Q: A tyrosine on one of the target's helices meets two heavy-chain loops of this antibody Fv. The target is a YkgJ family cysteine cluster protein from Streptosporangiaceae, possibly just one domain.

Target sequence: MTETQQGGPSSDGPAPVSRWAAVADAELATLYARIPQVACQGLCGPVDCTDDIGMGPRERQRLRQAGVAMPTREQAKQRAAAQGQGPCPALEEGRCSAYEVRPAICRIYSATEGMACPHGCPVIDSRPLSRAEAFALVDAAAAAGTSRTATSAAAFQHQLDSDVGRVVVHWQTRDQQIRRDRSRHTPPAS

Starting Fv: VH: QVQLQQSGPGLVKPSQTLSLTCAISGDPIIFPFLRWNWIRQSPSRGLEWLGRIRYFQEWSNDYALSVKSRITINPDTSKNQFSLQLNSVTPEDTAVYYCARGIGFPDYRFDIWGQGTLVTVSS VL: DIQMTQSPSSLSASVGDRVTITCRASQTIYSALAWYQQKPGKAPKLLIYAASILQSGVPSRFSGSGSGTDFTLTISSLQPEDFATYYCQQYYYFYTFGQGTKVEIK

This is the structural model for those sequences.
Amino acid sequence: MTETQQGGPSSDGPAPVSRWAAVADAELATLYARIPQVACQGLCGPVDCTDDIGMGPRERQRLRQAGVAMPTREQAKQRAAAQGQGPCPALEEGRCSAYEVRPAICRIYSATEGMACPHGCPVIDSRPLSRAEAFALVDAAAAAGTSRTATSAAAFQHQLDSDVGRVVVHWQTRDQQIRRDRSRHTPPAS
Amino acid sequence: QVQLQQSGPGLVKPSQTLSLTCAISGDPIIFPFLRWNWIRQSPSRGLEWLGRIRYFQEWSNDYALSVKSRITINPDTSKNQFSLQLNSVTPEDTAVYYCARGIGFPDYRFDIWGQGTLVTVSS
Amino acid sequence: DIQMTQSPSSLSASVGDRVTITCRASQTIYSALAWYQQKPGKAPKLLIYAASILQSGVPSRFSGSGSGTDFTLTISSLQPEDFATYYCQQYYYFYTFGQGTKVEIK
Repeated sequence: MTETQQGGPSSDGPAPVSRWAAVADAELATLYARIPQVACQGLCGPVDCTDDIGMGPRERQRLRQAGVAMPTREQAKQRAAAQGQGPCPALEEGRCSAYEVRPAICRIYSATEGMACPHGCPVIDSRPLSRAEAFALVDAAAAAGTSRTATSAAAFQHQLDSDVGRVVVHWQTRDQQIRRDRSRHTPPAS
Repeated sequence: QVQLQQSGPGLVKPSQTLSLTCAISGDPIIFPFLRWNWIRQSPSRGLEWLGRIRYFQEWSNDYALSVKSRITINPDTSKNQFSLQLNSVTPEDTAVYYCARGIGFPDYRFDIWGQGTLVTVSS
Repeated sequence: DIQMTQSPSSLSASVGDRVTITCRASQTIYSALAWYQQKPGKAPKLLIYAASILQSGVPSRFSGSGSGTDFTLTISSLQPEDFATYYCQQYYYFYTFGQGTKVEIK
């Protein structure tokens, strides 16, 4: 098994950016650019942000580096099973204290069809993502830094565009098939 | 728009397995913010949550303690469906069964429900 | 388990009346509270979530308030289509429903 090496053993100075982390950050920047911006009004409370969310390893690391003590995925699962969701540690006075390094899953919230901000914060200068698009981007973010086929930022951009398109077409096709199957057993609508 | 369509038999004999399916259109079942639930309703117990599944990198499930020993909820990603199996049923399991979408990051409200299936447990 | 207790169990009201239904949680659920409307033979319909946020497509005569343990659903001017059973539901720790409040025509 071969893993991207972390930075050096020294604890002096800023945390080093390993080759894996540098690749992951570049990939995250590319995929985050695909997510519509939201004009956040800073109106969120504990029920809007919870600690039981999924993110990729680099996204979790970036939150911790920004001072957010996110529980591990295992800790979050244990808490959810025992006592339900808790508030996200980054929630401060209605807004994320680590807004600029939010994971993809937090970015698609309010920017995806059917998940509009409950406080009325609008999507800026774009349409909301479809749910299939949002899924493809969150899935890609969870894998940031692990691509075996991308060797450059441009290659990653191309791969991402292809993967998003494939996922979108897949779910549109499957959804159409499901609707056709149900129509065969339902009386005609007027 | 998102629809949940239920299917399965409405009559089950005691000691057998109740089995229902919920087909999802308009959402991928593996979308990470969504939780897929079974809820039942009877005159004696009202609305009762039975369990849920969700996907993020892997499937996970949670079951209500009252049925945990007898319940299984399984996804079928290829068909965009999920199922309920409740083993060893008794007449107390007679109820209208609903599947429901739990939507939430950050909350888990049930905003889309299937049409409901009356399941009668009777010999 | 978090117990949810609704009051009253039923009420009679006339069109135009202001209707108030309460829901109490056995421990704090902060604002993780939803309200549903159910008509006979139909699935429940989400009205309000986060204690006070109106679900899209729900008329503005419905409102919710409260936090912690005590919550209220208000219908400001009852309409004929509002005769139904109403349920509260907590989603702070798994899911528990209140026993329901039946709103009947007087």

How should I read the substitutions?

A: The structures and outcomes are all computed predictions, not laboratory measurements. Each step is compared with the parent sequence, the best design so far. H: and L: mark heavy and light chains, numbered sequentially. Unprefixed residues, like that tyrosine, Y109, are the target's.

Q: What does L:S31P do in CDR-L1, where the serine grazes V47?

A: It is expected to hurt. The variant cannot be placed reliably, so the cause is uncertain; proline may distort the loop.

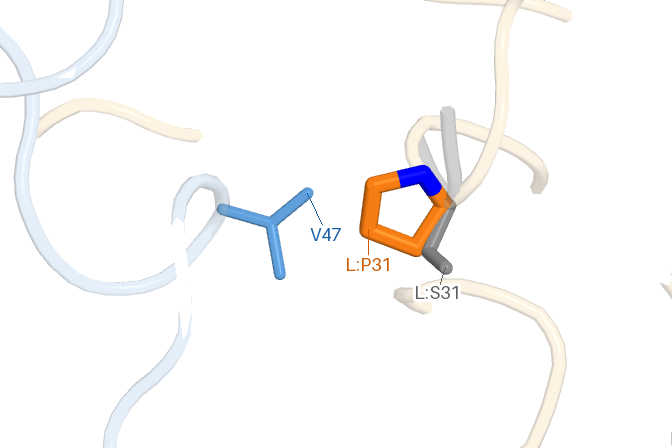
L:S31P beside V47, with the variant laid onto the earlier pose, the old side chain gray, the new one orange and target residues blue. Each close-up shows one of several predicted models, with close polar atoms joined by dashes; only those that persist from model to model count as bonds in the text.

Q: H:P106K replaces a CDR-H3 proline resting against D48 and Y109. What happens?

A: This is expected to help greatly, and it enters the parent sequence. The lysine lies against C49, Y109 and P118, while H:F105 gains a backbone hydrogen bond with C49. A longer side chain and a freer backbone probably let the loop settle in.

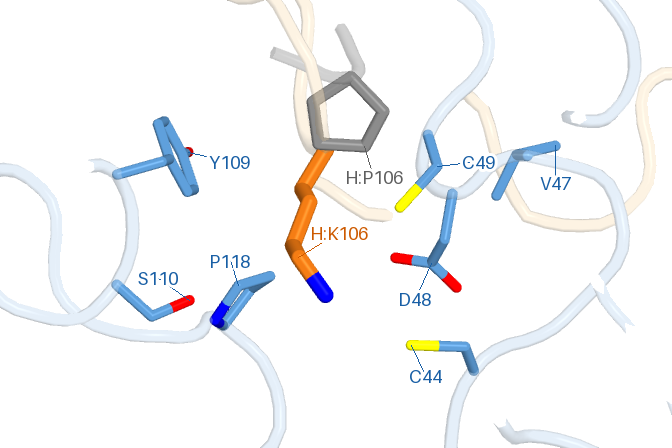
H:P106K with D48, C49, Y109 and P118.

Q: And L:F94V, at a CDR-L3 phenylalanine that brushes A81 and Q85?

A: Expect it to hurt. Valine makes no lasting contact, and H:F105 loses backbone bonds with C49 and T50. The ring's faint contacts do not explain that wider change.

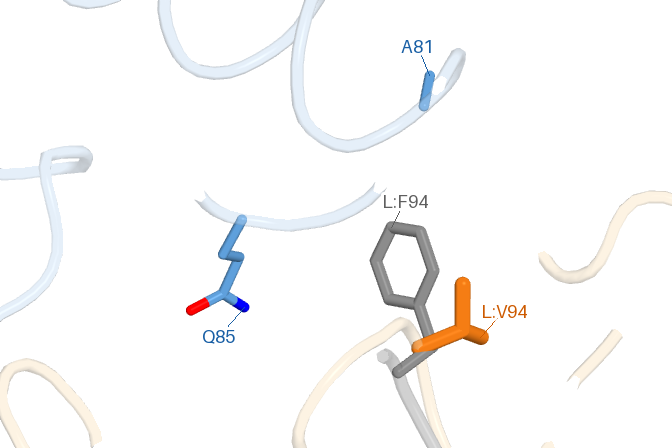
L:F94V with A81 and Q85.

Q: H:G104V adds a side chain in CDR-H3, where glycine skims D51 and Y109. How does it fare?

A: Little change is expected, so the glycine stays. Valine only skims Y109, and H:F105 loses the same backbone bonds, so that loss alone need not be costly.

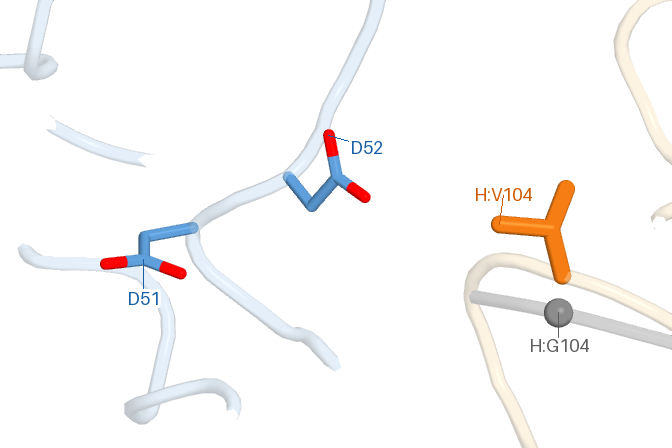
H:G104V with D51 and D52.

Q: What about H:L34R, at a CDR-H1 leucine leaning on M115?

A: It is expected to hurt badly, and no trustworthy pose emerges. One guess is that positive charge sits poorly near M115 and R131.

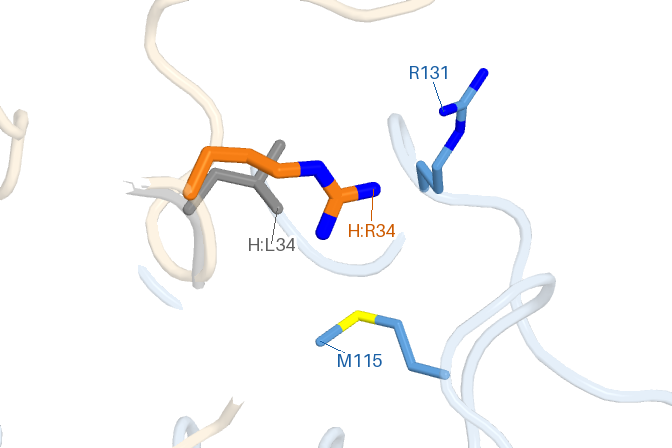
H:L34R with M115 and R131.

Q: H:I103T alters a CDR-H3 isoleucine just reaching Y109. Does it matter?

A: The prediction hardly moves, and the isoleucine stays. Threonine has no stable contact, but there was apparently little to lose.

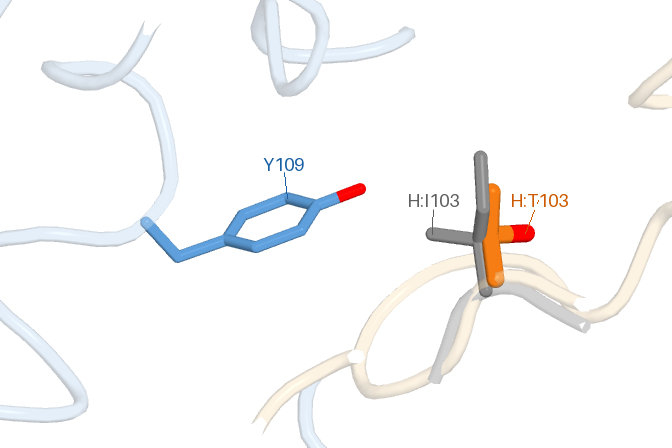
H:I103T with Y109.

Q: In CDR-H1, the aspartate changed by H:D27L forms a salt bridge with R131. What follows?

A: The substitution is expected to hurt a great deal. Leucine merely brushes W171, and H:F31 loses A134. The charge pair probably helps position this loop.

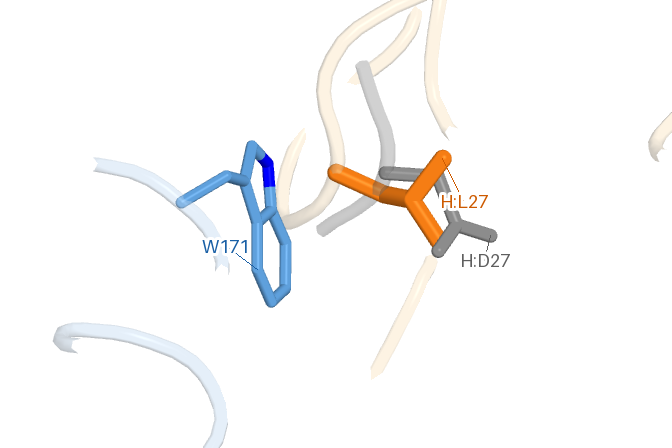
H:D27L with W171, the old binder laid onto the new pose.

Q: H:D107F replaces a CDR-H3 aspartate in faint contact with Y109 and P118. The result?

A: It is expected to help and joins the parent sequence. The ring nestles among D48, Y109, P118 and H119, and the backbone hydrogen-bonds to that of D48. Likely it fills an underused hollow while removing a negative charge near D48.

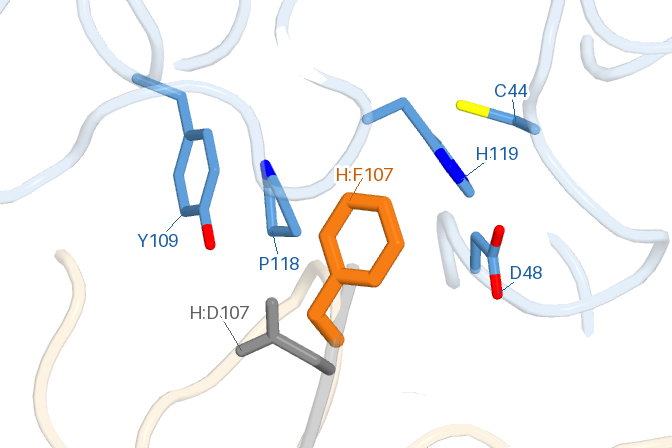
H:D107F with D48, Y109, P118 and H119.

Q: How about H:I30M, where the CDR-H1 isoleucine touches F135 and W171?

A: It should make little difference and is not kept. Methionine holds F135 but loses W171, suggesting that contact is dispensable here.

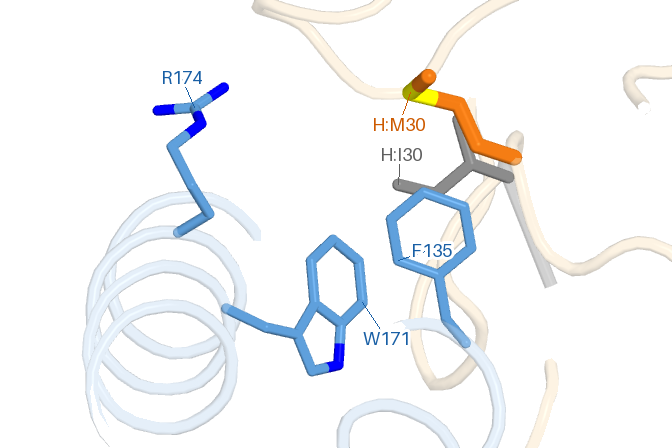
H:I30M with F135, W171 and R174.

Q: H:F107H swaps the ring among D48, Y109, P118 and H119. What is predicted?

A: Histidine is expected to hurt. It touches V47 and hydrogen-bonds to D48, but gives up Y109, P118 and H119. As with aspartate, a polar side chain seems to fill this hollow poorly.

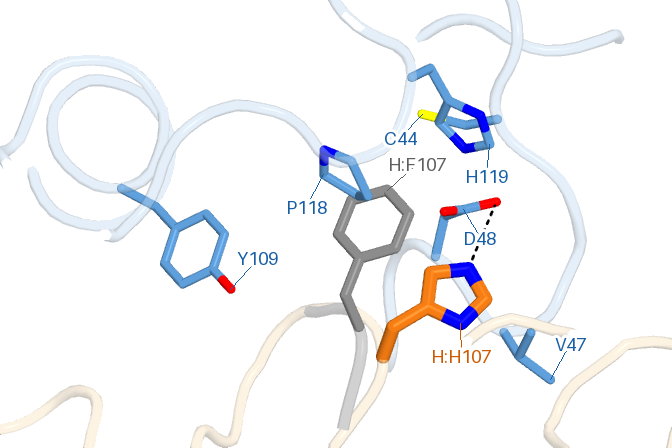
H:F107H with V47, D48, Y109, P118 and H119.

Q: And H:Y108E? This CDR-H3 tyrosine lies against T50 and Q85 and hydrogen-bonds to D52.

A: The expected effect is neutral, so tyrosine remains. Glutamate hydrogen-bonds to Q85, which may offset the lost contacts.

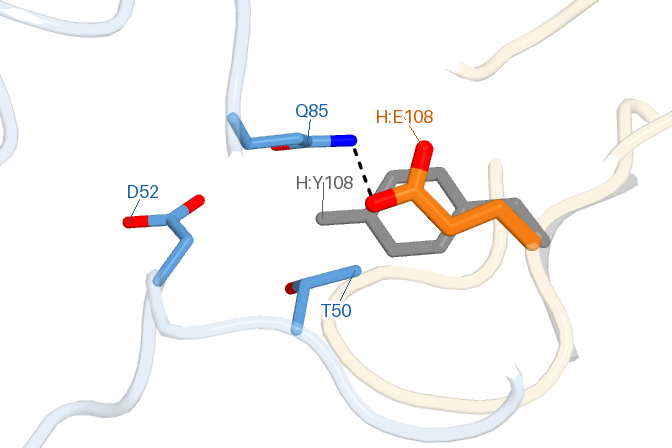
H:Y108E with T50, D52 and Q85.

Q: One step combines H:P28S and H:L34F in CDR-H1 with L:Y91S and L:F94L in CDR-L3. Beforehand, H:P28 touches W171, H:L34 grazes R131, the L:Y91 backbone bonds to Q85, and L:F94 meets Q83 and G84. How does the set fare?

A: Together they are expected to help, and all enter the parent sequence. H:S28 keeps W171, H:F34 grazes M115 and R131, L:S91 keeps its bond, and L:L94 retains G84. H:R52 gains a hydrogen bond to Q85. These modest shifts give no clear explanation, and no single substitution can be credited.

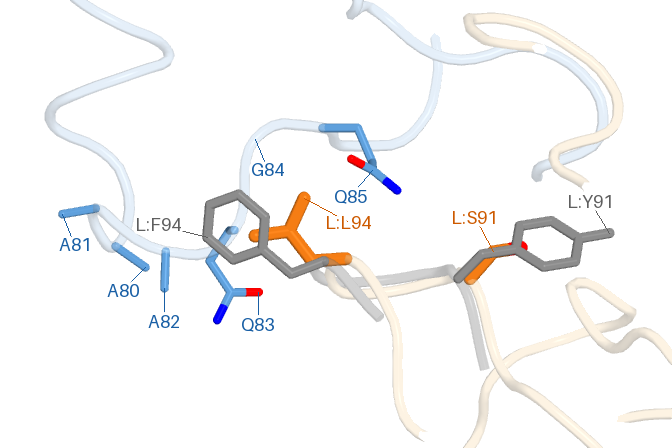
L:F94L and L:Y91S with Q83, G84 and Q85.

Q: What of H:F31N, at the CDR-H1 ring set among R131, A134, F135 and W171?

A: Expect this to hurt severely. Asparagine loses A134 and only brushes the others, and the salt bridge from H:R52 to D52 disappears. A small polar group probably cannot cover this largely hydrophobic patch.

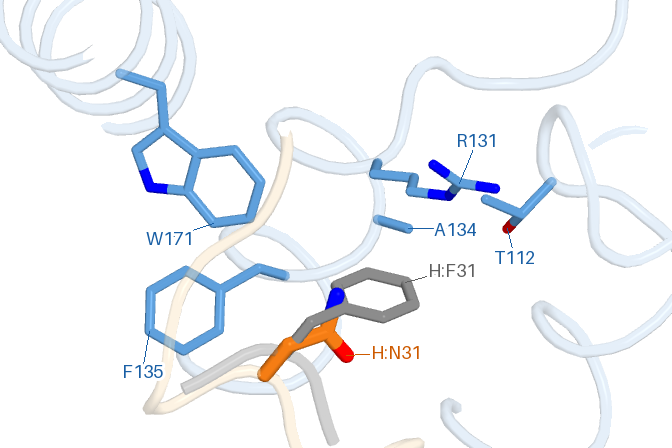
H:F31N with R131, A134, F135 and W171.

Q: H:D27W revisits the aspartate paired with R131. What does tryptophan do?

A: It is expected to hurt. The ring rests on M115 and R131, which may partly compensate, but like leucine it cannot supply the salt bridge.

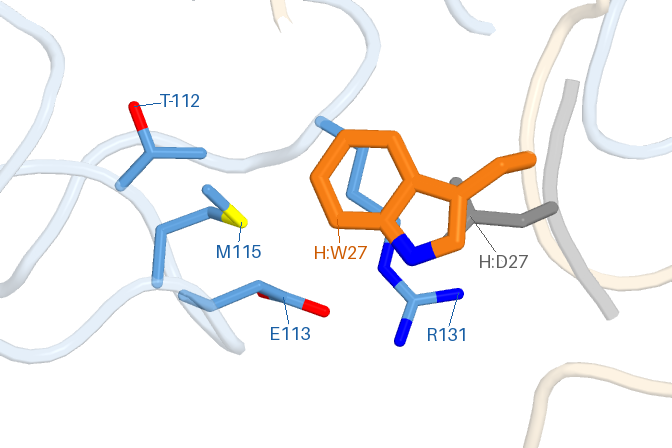
H:D27W with M115 and R131.

Q: Consider H:F31L, H:F33I, H:N61G and L:I29L together. H:F31 sits in the patch around F135, and its neighbor H:F33 contacts I105, I108, Y109 and M115. In CDR-H2 the H:N61 backbone bonds to K77, and in CDR-L1 L:I29 grazes V47.

A: The combination is expected to hurt heavily. H:L31 loses A134, H:I33 keeps only M115, H:G61 has no persistent contact, and L:L29 still grazes V47. Losing the rings is a plausible cause, but this step cannot separate the effects.

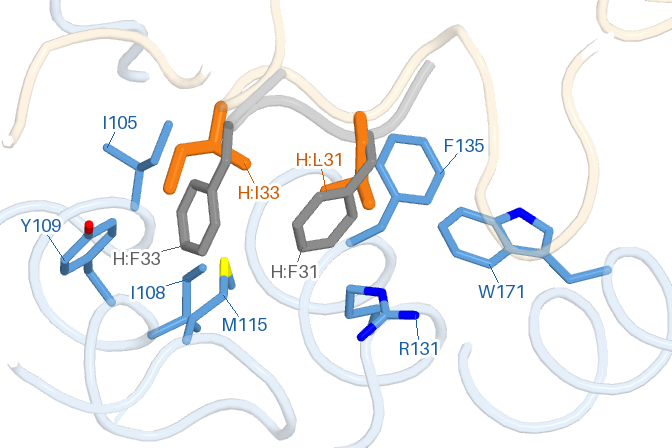
H:F31L and H:F33I with I105, I108, Y109, M115, R131, F135 and W171.

Q: What about H:F33N alone, replacing the ring against I105, I108, Y109 and M115?

A: That is expected to hurt. Asparagine keeps only M115, as isoleucine does, and H:F107 loses its backbone bond with D48. Reaching the helix seems to take a large hydrophobic side chain.

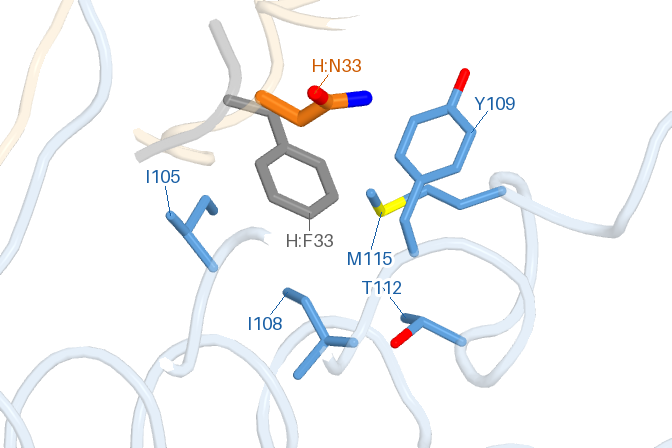
H:F33N with I105, I108, Y109 and M115.

Q: And L:Y93S, where the CDR-L3 tyrosine rests on Q83?

A: No real change is expected, and it is not adopted. Serine scarcely reaches Q83, while H:S28 gains a hydrogen bond to R174. The tyrosine's contact appears minor.

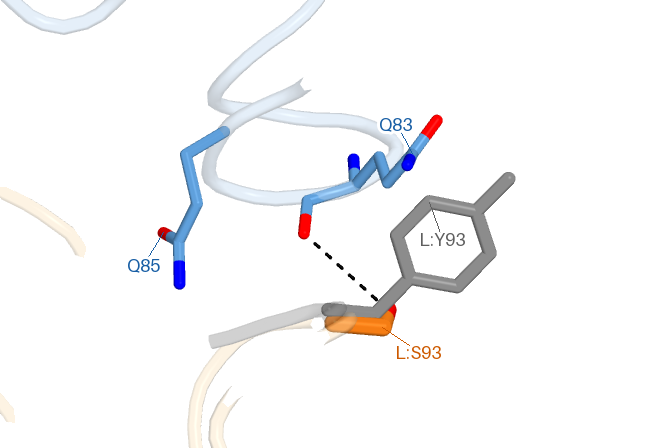
L:Y93S with Q83 and Q85.

Q: Which design comes out best overall?

A: The one carrying H:P28S, H:L34F, H:P106K, H:D107F, L:Y91S and L:F94L. It is predicted to bind far better than the start, with a confidently modelled interface.

Its sequence: VH: QVQLQQSGPGLVKPSQTLSLTCAISGDSIIFPFFRWNWIRQSPSRGLEWLGRIRYFQEWSNDYALSVKSRITINPDTSKNQFSLQLNSVTPEDTAVYYCARGIGFKFYRFDIWGQGTLVTVSS VL: DIQMTQSPSSLSASVGDRVTITCRASQTIYSALAWYQQKPGKAPKLLIYAASILQSGVPSRFSGSGSGTDFTLTISSLQPEDFATYYCQQSYYLYTFGQGTKVEIK

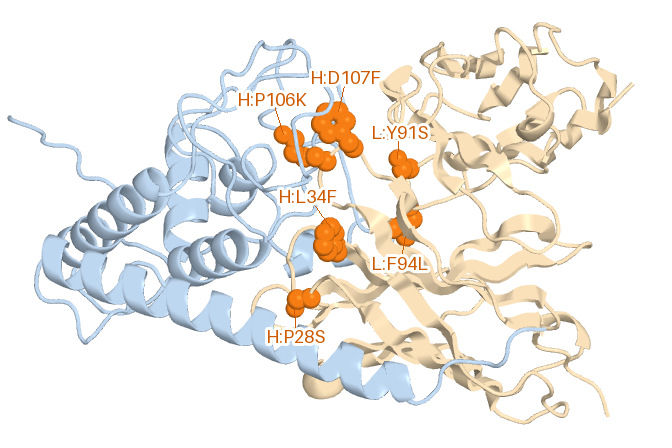
The final complex, with the target pale blue, the binder pale orange and side chains differing from the start as orange spheres.

Q: What does this target want from a binder?

A: The predictions favor large hydrophobic rings at H:31, against F135 and W171, and at H:33, against I105, I108 and Y109, with aspartate at H:27 to pair with R131. In CDR-H3 they favor lysine over proline at H:106 and phenylalanine at H:107, beside Y109, P118 and H119. H:F105 also lies against Y109, and H:R35, H:R52 and H:R54 pair with D52, though no step tests these residues.

H:30, H:103, H:104, H:108 and L:93 each tolerate the alternative tried. The predictions argue against polar replacements for the rings at H:31, H:33 and H:107, removing the charge at H:27, arginine at H:34, proline at L:31 and valine at L:94.